# Mutating an antibody Fv against a peptidase C51 domain-containing protein

Target, a peptidase C51 domain-containing protein: MTTASLAWMTYALQLIGLREVPGPGNSAVIAGWLKGLKAWWFDDATPWCGVFVGHVLQKAGFALPKHWYRAKGWLDWGRACQPAYGAVCILDRDGGGHVFFVMKVSKNFVWGVGGNQGDKVCEAKFDRARVLGFRWPATLALPTALVLIADGGGALSRNEA

Starting Fv, with VH and VL each numbered sequentially: VH: QVQLVQSGAEVKKPGASVKVSCKASGYTSTNSFANWMRQAPGQGLEWMGWIYISGGVTTYADKFQGRVTFTLDTSISTAYMELSRLRSDDTAVYYCARASEGTPNTIFGYWGQGTLVTVSS VL: DVVMTQSPLSLPVTLGQPASISCRSSQSLVDSFGLTFLHWYLQKPGQSPQLLIYLADTRDSGVPDRFSGSGSGTDFTLKISRVEAEDVGVYYCMQAFDLPYTFGQGTKLEIK

In silico complex, binder last:
Amino acid sequence: MTTASLAWMTYALQLIGLREVPGPGNSAVIAGWLKGLKAWWFDDATPWCGVFVGHVLQKAGFALPKHWYRAKGWLDWGRACQPAYGAVCILDRDGGGHVFFVMKVSKNFVWGVGGNQGDKVCEAKFDRARVLGFRWPATLALPTALVLIADGGGALSRNEA
Amino acid sequence: QVQLVQSGAEVKKPGASVKVSCKASGYTSTNSFANWMRQAPGQGLEWMGWIYISGGVTTYADKFQGRVTFTLDTSISTAYMELSRLRSDDTAVYYCARASEGTPNTIFGYWGQGTLVTVSS
Amino acid sequence: DVVMTQSPLSLPVTLGQPASISCRSSQSLVDSFGLTFLHWYLQKPGQSPQLLIYLADTRDSGVPDRFSGSGSGTDFTLKISRVEAEDVGVYYCMQAFDLPYTFGQGTKLEIK
């Protein structure tokens, strides 16, 4: 069985393990992302999940939505799609949202790699009831939907932005 | 403490396959990659590709595409590299490596001890 | 593929003196957000490689402060301010900016 490699997913996956918090290198990395995106020196509380997704997609050559720095700003990016490997997933959350790249999906859950998931870039599991949408790059053909896996797996993430 | 322990040295004939194992201990995150490198005698290092531990997404360097396969047995925390259709210039020490905690997965902070594979007729 | 070129390939150094190793990439290793995907490894005789410096200038945990990395874009330098006997081995730069990841040819440091 062959899993197709997507350029932006390769970029996202190589950043897994990067942490926001302690150690001089991690803070400099996130600050570098904000500087490169020419935003964010105005709001210390801004969640960086949108920054991570924006960084990865810009590196892969895609245009960003107007409000890429906000998770829900991704709801108008690209094209709506079914759950698919590499799709941008937007979740509802009190006071905002969360945004990440889809890895796998079950009947009740979605797994994805994103920024600020437990203060780091990692794969985490989320309740599908929170999903507001799945988005795909406007310049690419719509993807084949993921085959559902069993609901088993690790703890649900509730510490993200 | 993290350790990566690889399987022992192997001697193979041209045309055969070899499967090298890399068992991780003390590494609890599934949000990581097993990277594979090789080093021919007296030569430098060459990256062969990676496998993502959670779900098994693979990336192979083009040079090895079609001859190398990475697999996982997560029940025993072990990654595998299988190289097929071996030839004499595949003689090398094969290494697995993984990222240090708190760093991107491109930064190989942990290395296995290496597995010498000798291909001779 | 990104080509990594190290200089010198052989570096005899008097104990206690400084050493400097150059690494040049065929393309910039700095992404549009300021991350520099250049890492340095040391392979001591008979051992596996070990990480020294990552992201061009950050020392890995436990690496002595006599080691430093610097550089930008395509030109990178590893410096040892005062070479010690345990520094003997082959030094490799590696780029992780673009696939496939590639290493320089190595610089063999020896005490003369």
């Amino acid at each position: 069985m062959t899993t197709a490699s997507l350029a932006w997913m390769t970029y996202a996956l190589q950043l897994i393990g990067l942490r926001e918090v302690p150690g001089p290198g991690n803070s400099a990395v996130i600050a570098g992302w904000l500087k490169g995106l020419k935003a964010w020196w105005f709001d210390d509380a801004t969640p960086w999940c949108g920054v991570f997704v924006g960084h990865v997609l810009q590196k892969a050559g895609f245009a960003l939505p107007k409000h890429w720095y906000r998770a829900k700003g991704w709801l108008d990016w690209g094209r709506a799609c079914q759950p698919a490997y590499g799709a941008v997933c937007i979740l509802d959350r009190d006071g905002g949202g969360h945004v990440f790249f889809v890895m796998k999906v079950s009947k009740n859950f979605v797994w994805g790699v994103g920024g600020n998931q437990g203060d780091k870039v990692c794969e985490a599991k989320f309740d599908r009831a929170r999903v507001l949408g799945f988005r795909w790059p406007a310049t690419l053909a719509l993807p084949t939907a993921l085959v559902l896996i069993a609901d088993g797996g690790g703890a649900l993430s509730r510490n993200e932005a | 403490q993290v350790q990566l322990v690889q399987s022992g040295a192997e001697v193979k004939k041209p045309g055969a396959s070899v499967k090298v194992s890399c068992k991780a201990s003390g590494y609890t995150s599934t949000n990581s990659f097993a990277n594979w490198m090789r080093q021919a005698p007296g030569q430098g290092l060459e990256w062969m590709g990676w496998i993502y531990i959670s779900g098994g997404v693979t990336t192979y360097a083009d040079k090895f595409q079609g001859r190398v396969t990475f697999t996982l047995d997560t029940s025993i925390s072990t990654a595998y590299m299988e190289l097929s259709r071996l030839r004499s210039d595949d003689t090398a020490v094969y290494y697995c490596a993984r990222a240090s905690e708190g760093t991107p997965n491109t930064i190989f902070g942990y290395w296995g001890q290496g597995t010498l594979v000798t291909v001779s007729s | 593929d990104v080509v990594m070129t190290q200089s010198p390939l052989s570096l005899p150094v008097t104990l206690g003196q400084p050493a400097s190793i150059s690494c040049r990439s065929s393309q910039s290793l700095v992404d549009s957000f300021g991350l520099t995907f250049l890492h340095w490894y040391l392979q001591k005789p008979g051992q596996s490689p070990q990480l020294l410096i990552y992201l061009a200038d950050t020392r890995d945990s436990g690496v002595p402060d006599r080691f430093s990395g610097s550089g930008s874009g395509t030109d990178f330098t590893l410096k040892i301010s005062r070479v010690e006997a345990e520094d003997v081995g082959v030094y490799y730069c590696m780029q992780a900016f673009d696939l496939p990841y590639t290493f320089g040819q190595g610089t063999k440091l020896e005490i003369k």

All structures and effects on binding described here are computed predictions, not laboratory measurements.

## VH P104L and VL F97M

This pair leaves predicted affinity about the same, so the starting design remains the reference. Leucine at VH 104 meets target L15 and L18 as proline does, suggesting that either nonpolar residue suits this patch. VL M97 gives up only a glancing contact with target K59.

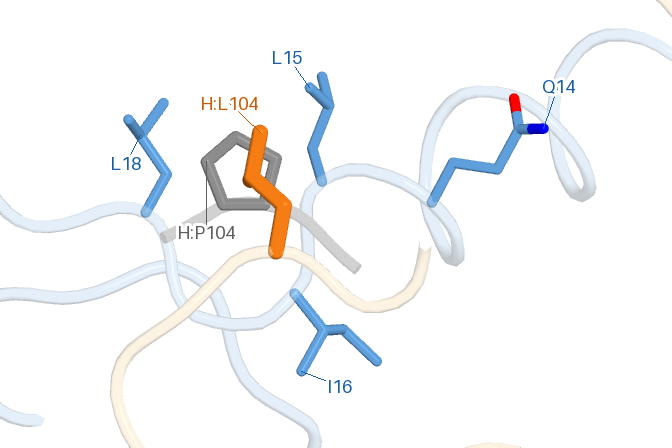
VH P104L near target Q14, L15, I16 and L18, with the old side chain gray, the new one orange and target residues blue. These views use one predicted model apiece and draw its polar contacts as dashes; the text follows the consensus of the predictions, so the two can differ.

## VH W50L, S54R, G102L and VL F37N

This variant is a far poorer predicted binder and is dropped. In the reference, VH W50 rests on target T10 and VH S54 hydrogen-bonds to target E123, while the other two positions only graze the surface. The variant cannot be placed reliably, and no single mutation can be blamed.

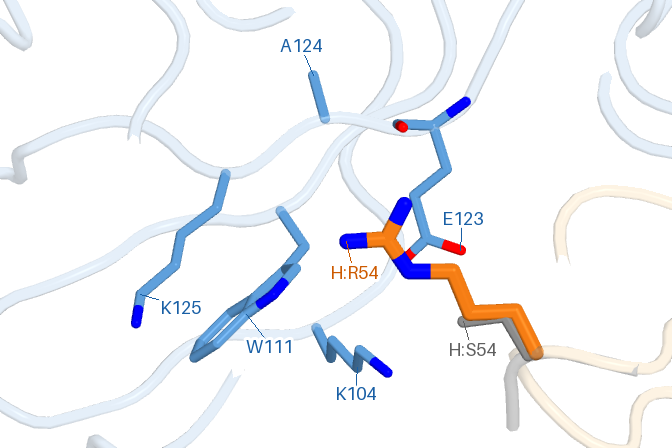
VH S54R, overlaid on the reference pose, near target K104, W111 and E123.

## VH S54R

Alone, S54R is predicted to weaken binding greatly and is rejected. Arginine could in principle pair with target E123, serine's partner, but no dependable pose emerges. The much longer side chain may be hard to accommodate in this background.

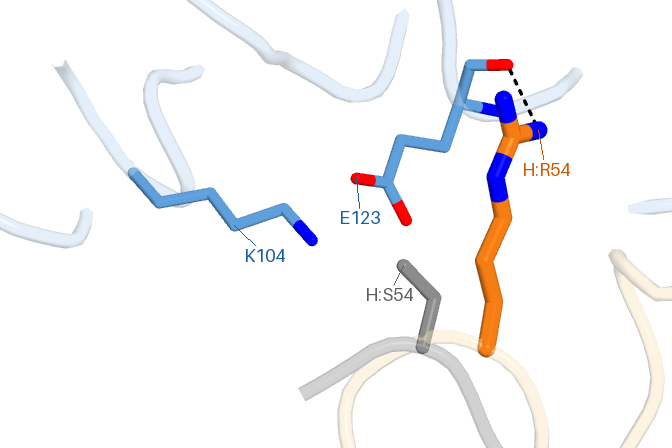
VH S54R beside target K104 and E123.

## VH W50S

Predicted affinity is lower with W50S, so tryptophan stays. The variant's binding geometry is uncertain, but serine probably cannot replace the broad indole surface that lies against target T10.

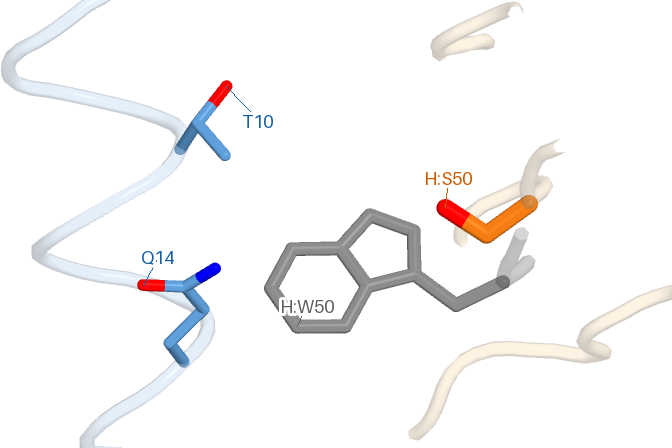
VH W50S beside target T10 and Q14.

## VH P104V and VL F33N

These mutations are expected to hurt severely and are discarded. VL F33 ordinarily spans target W33, G36, L37, H55 and Q58, a partly hydrophobic surface that may suit polar asparagine poorly. Without a trustworthy pose, a cost from valine near target L15 and L18 cannot be excluded.

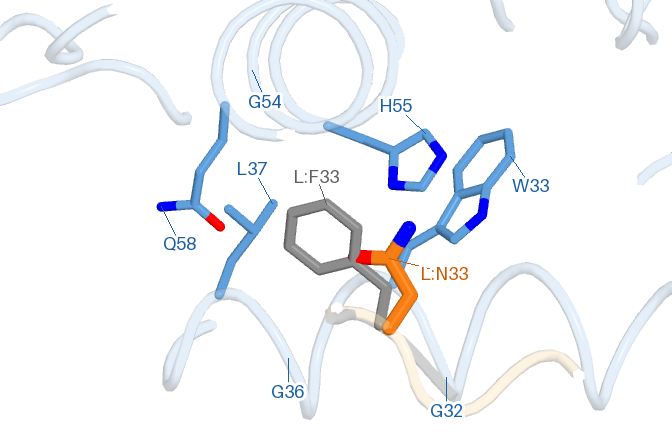
VL F33N, overlaid on the reference pose, near target W33, L37 and H55.

## VH F33L

This variant is a better predicted binder and becomes the reference. Leucine keeps phenylalanine's contact with target L13 and adds target Q14, while VH W50 now also reaches target L13. A smaller hydrophobic residue plausibly lets both side chains settle against this helix.

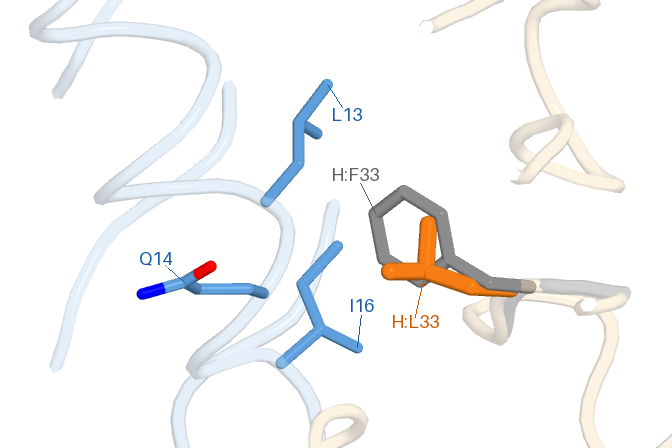
VH F33L with target L13, Q14 and I16.

## VH G102N and N105L

Predicted affinity hardly moves, and the pair is not retained. The pose shifts, with VH N102 forming a hydrogen bond to target R19. VH L105 lacks asparagine's side-chain bond to the backbone of target I16, but packs against that residue and preserves the main-chain bonds to target Q14 and I16. Gains and losses may cancel.

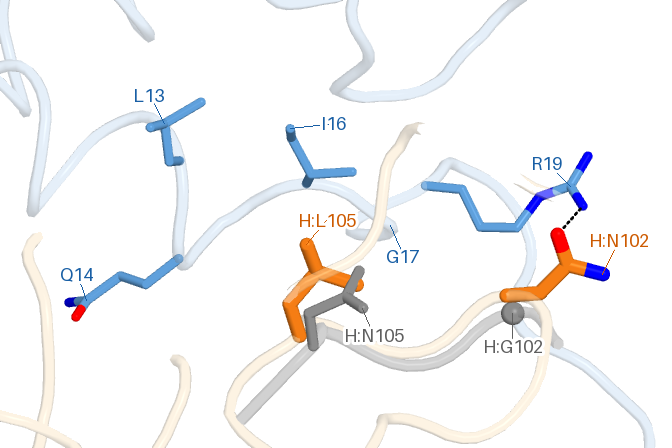
VH N105L and G102N near target Q14, I16 and R19.

## VH T106S

T106S is expected neither to help nor to hurt, and the reference stands. Without threonine's methyl group, the residue only brushes target Q14. VH W50 trades its contact with target L13 for one with Q14, perhaps compensating.

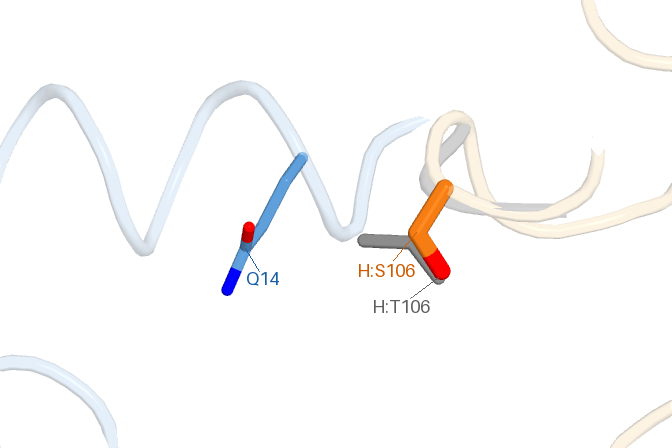
VH T106S beside target Q14.

## VH Y52Q, S54K, T106L and VL D31N

Predicted affinity is much lower, and all four mutations are set aside. In the reference, VH Y52 covers target L13, I16 and M103 and joins VH S54 in hydrogen-bonding to target E123. Disrupting this cluster is a plausible cause, although the variant has no reliable pose and the other two mutations may contribute.

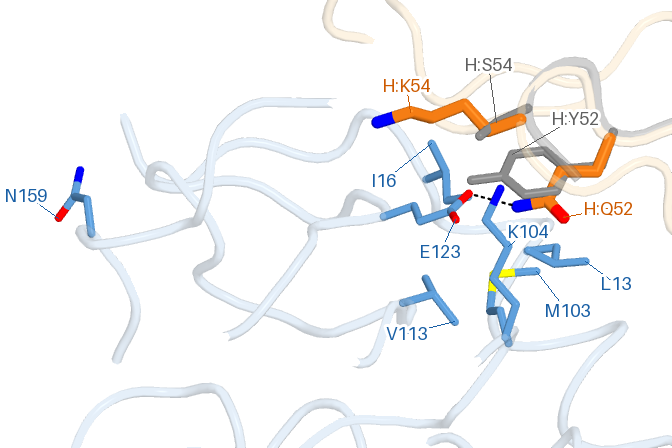
VH Y52Q and S54K near target L13, I16, M103, K104 and E123.

## VH T30Q

This variant is about as good a predicted binder as the reference and is not adopted. Neither threonine nor glutamine makes lasting contact with the target.

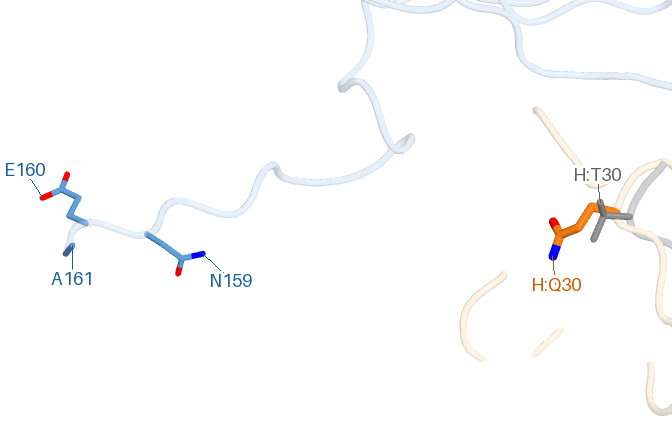
VH T30Q near target N159, E160 and A161.

## VH N105D

N105D is predicted to weaken binding, so asparagine remains. Aspartate keeps the main-chain bond to target Q14 but loses the packing there and both hydrogen bonds to target I16. Its carboxylate cannot donate a hydrogen bond to a backbone carbonyl. Since leucine is tolerated here alongside VH G102N, the negative charge may matter beyond the missing donor.

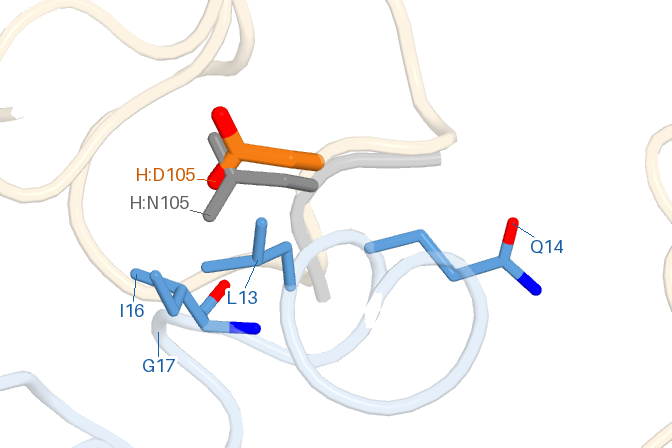
VH N105D with target L13, Q14, I16 and G17.

## VH T58K

T58K makes little difference to predicted affinity and is left out. Neither residue engages the target steadily. VH W50 and VL Y101 gain contacts with target Q14, without an evident benefit.

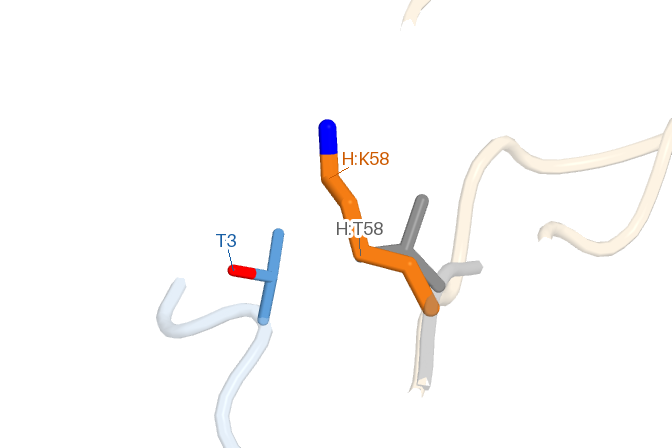
VH T58K near target T3.

## VH T28L

Predicted binding is essentially unchanged by T28L, as is the reference. The position has no persistent target partner before or after, so the added hydrophobic surface probably goes unused.

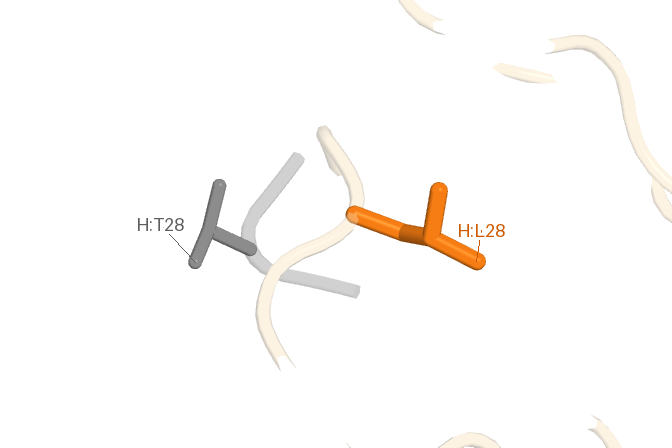
VH T28L, with the old binder overlaid on the new pose and no target residue close enough to draw.

## VH N31Q and VL F33L

Together these mutations are predicted to strengthen binding, and both enter the reference. The longer VH Q31 retains asparagine's contacts with target C122 and E123, including the hydrogen bond to the latter's backbone, and also reaches target I16. VL L33 keeps only target H55 from phenylalanine's broad footprint.

As the pose shifts, VL S32 hydrogen-bonds to target H55, VL F37 meets target L15, and the VL F97 backbone bonds to target K59. These gains may outweigh the lost packing, which includes VL L35 against target V29, but neither mutation can be credited alone.

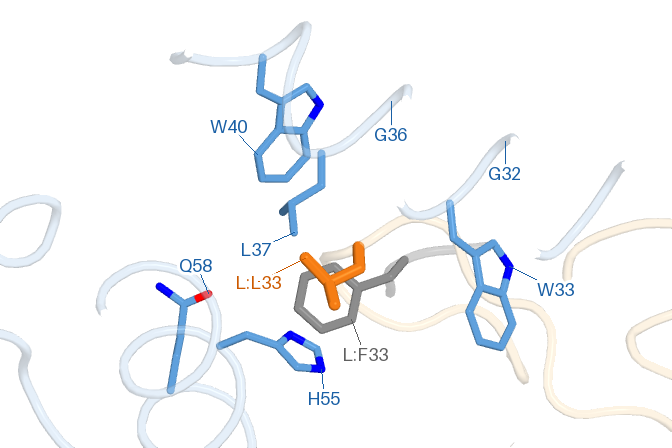
VL F33L near target W33, L37, H55 and Q58.

## VH A34S

A34S is expected to be neutral and is not carried forward. Neither side chain holds a target contact, and gains elsewhere, such as a hydrogen bond from VH T59 to target T10, bring no clear advantage.

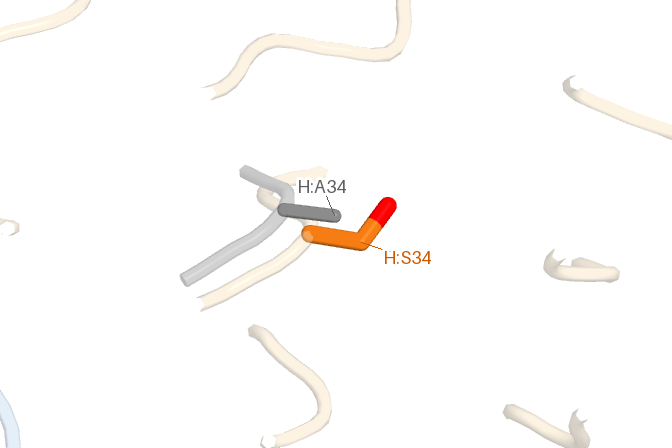
VH A34S, with no target residue near enough to show.

## VH S54R, A99K, T106I and VL Y101F

Predicted affinity is higher, making this variant the reference. VH R54 replaces serine's hydrogen bond with a salt bridge to target E123, despite the nearby positive charge of target K104. VH I106 and VL F101 both stay against target Q14; the tyrosine's hydrogen bond to it disappears, while VH W50 forms one. VH K99 merely skims target I16.

S54R alone is strongly disfavored in the starting design, so its effect seems to depend on the surrounding sequence. The contacts do not reveal which mutations accommodate it or which drive the gain.

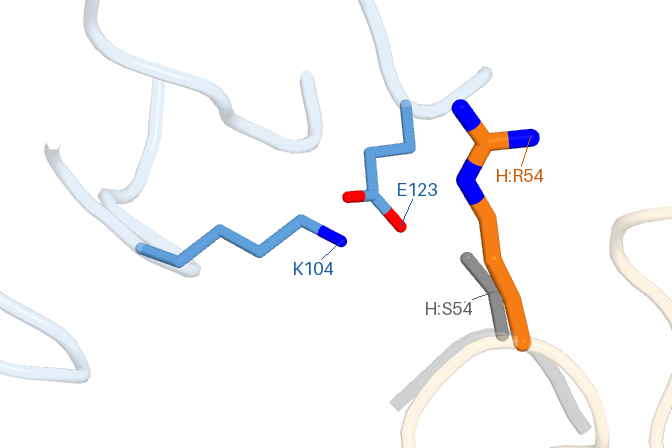
VH S54R with target K104 and E123.

## The combined mutations

This last variant is the best overall and a far better predicted binder than the start, with a confidently modelled interface. It carries VH N31Q, F33L, S54R, A99K and T106I, plus VL F33L and Y101F.

Final Fv: VH: QVQLVQSGAEVKKPGASVKVSCKASGYTSTQSLANWMRQAPGQGLEWMGWIYIRGGVTTYADKFQGRVTFTLDTSISTAYMELSRLRSDDTAVYYCARKSEGTPNIIFGYWGQGTLVTVSS VL: DVVMTQSPLSLPVTLGQPASISCRSSQSLVDSLGLTFLHWYLQKPGQSPQLLIYLADTRDSGVPDRFSGSGSGTDFTLKISRVEAEDVGVYYCMQAFDLPFTFGQGTKLEIK

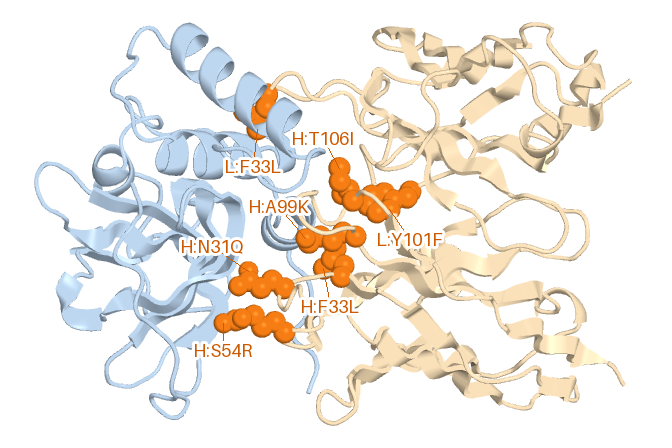
The final complex, with the target pale blue, the binder pale orange and side chains that differ from the start as orange spheres.

## What the predictions favor

Around target T10, L13 and Q14, the predictions favor close packing: tryptophan at VH 50 and leucine rather than phenylalanine at VH 33, with VH I106 and VL F101 also meeting Q14. VH 105 bonds to the adjoining target backbone and is best left uncharged, as asparagine, beside a nonpolar VH 104.

At target E123, the preferred design offers hydrogen-bonding side chains from VH Q31 and Y52, whose ring also covers target L13, I16 and M103. Serine serves at VH 54, whereas arginine depends on context. Near target W33, L37 and H55, hydrophobic residues at VL 33 and 35 are favored, with polar VL D31 and S32 bonding to the histidine.

The predictions argue against serine at VH 50 and aspartate at VH 105. Polar replacements of VH Y52 or VL F33 also look risky, though they appear only in combination. Mutations at VH 28, 30, 34 and 58, which lack stable target contacts, offer little expected gain.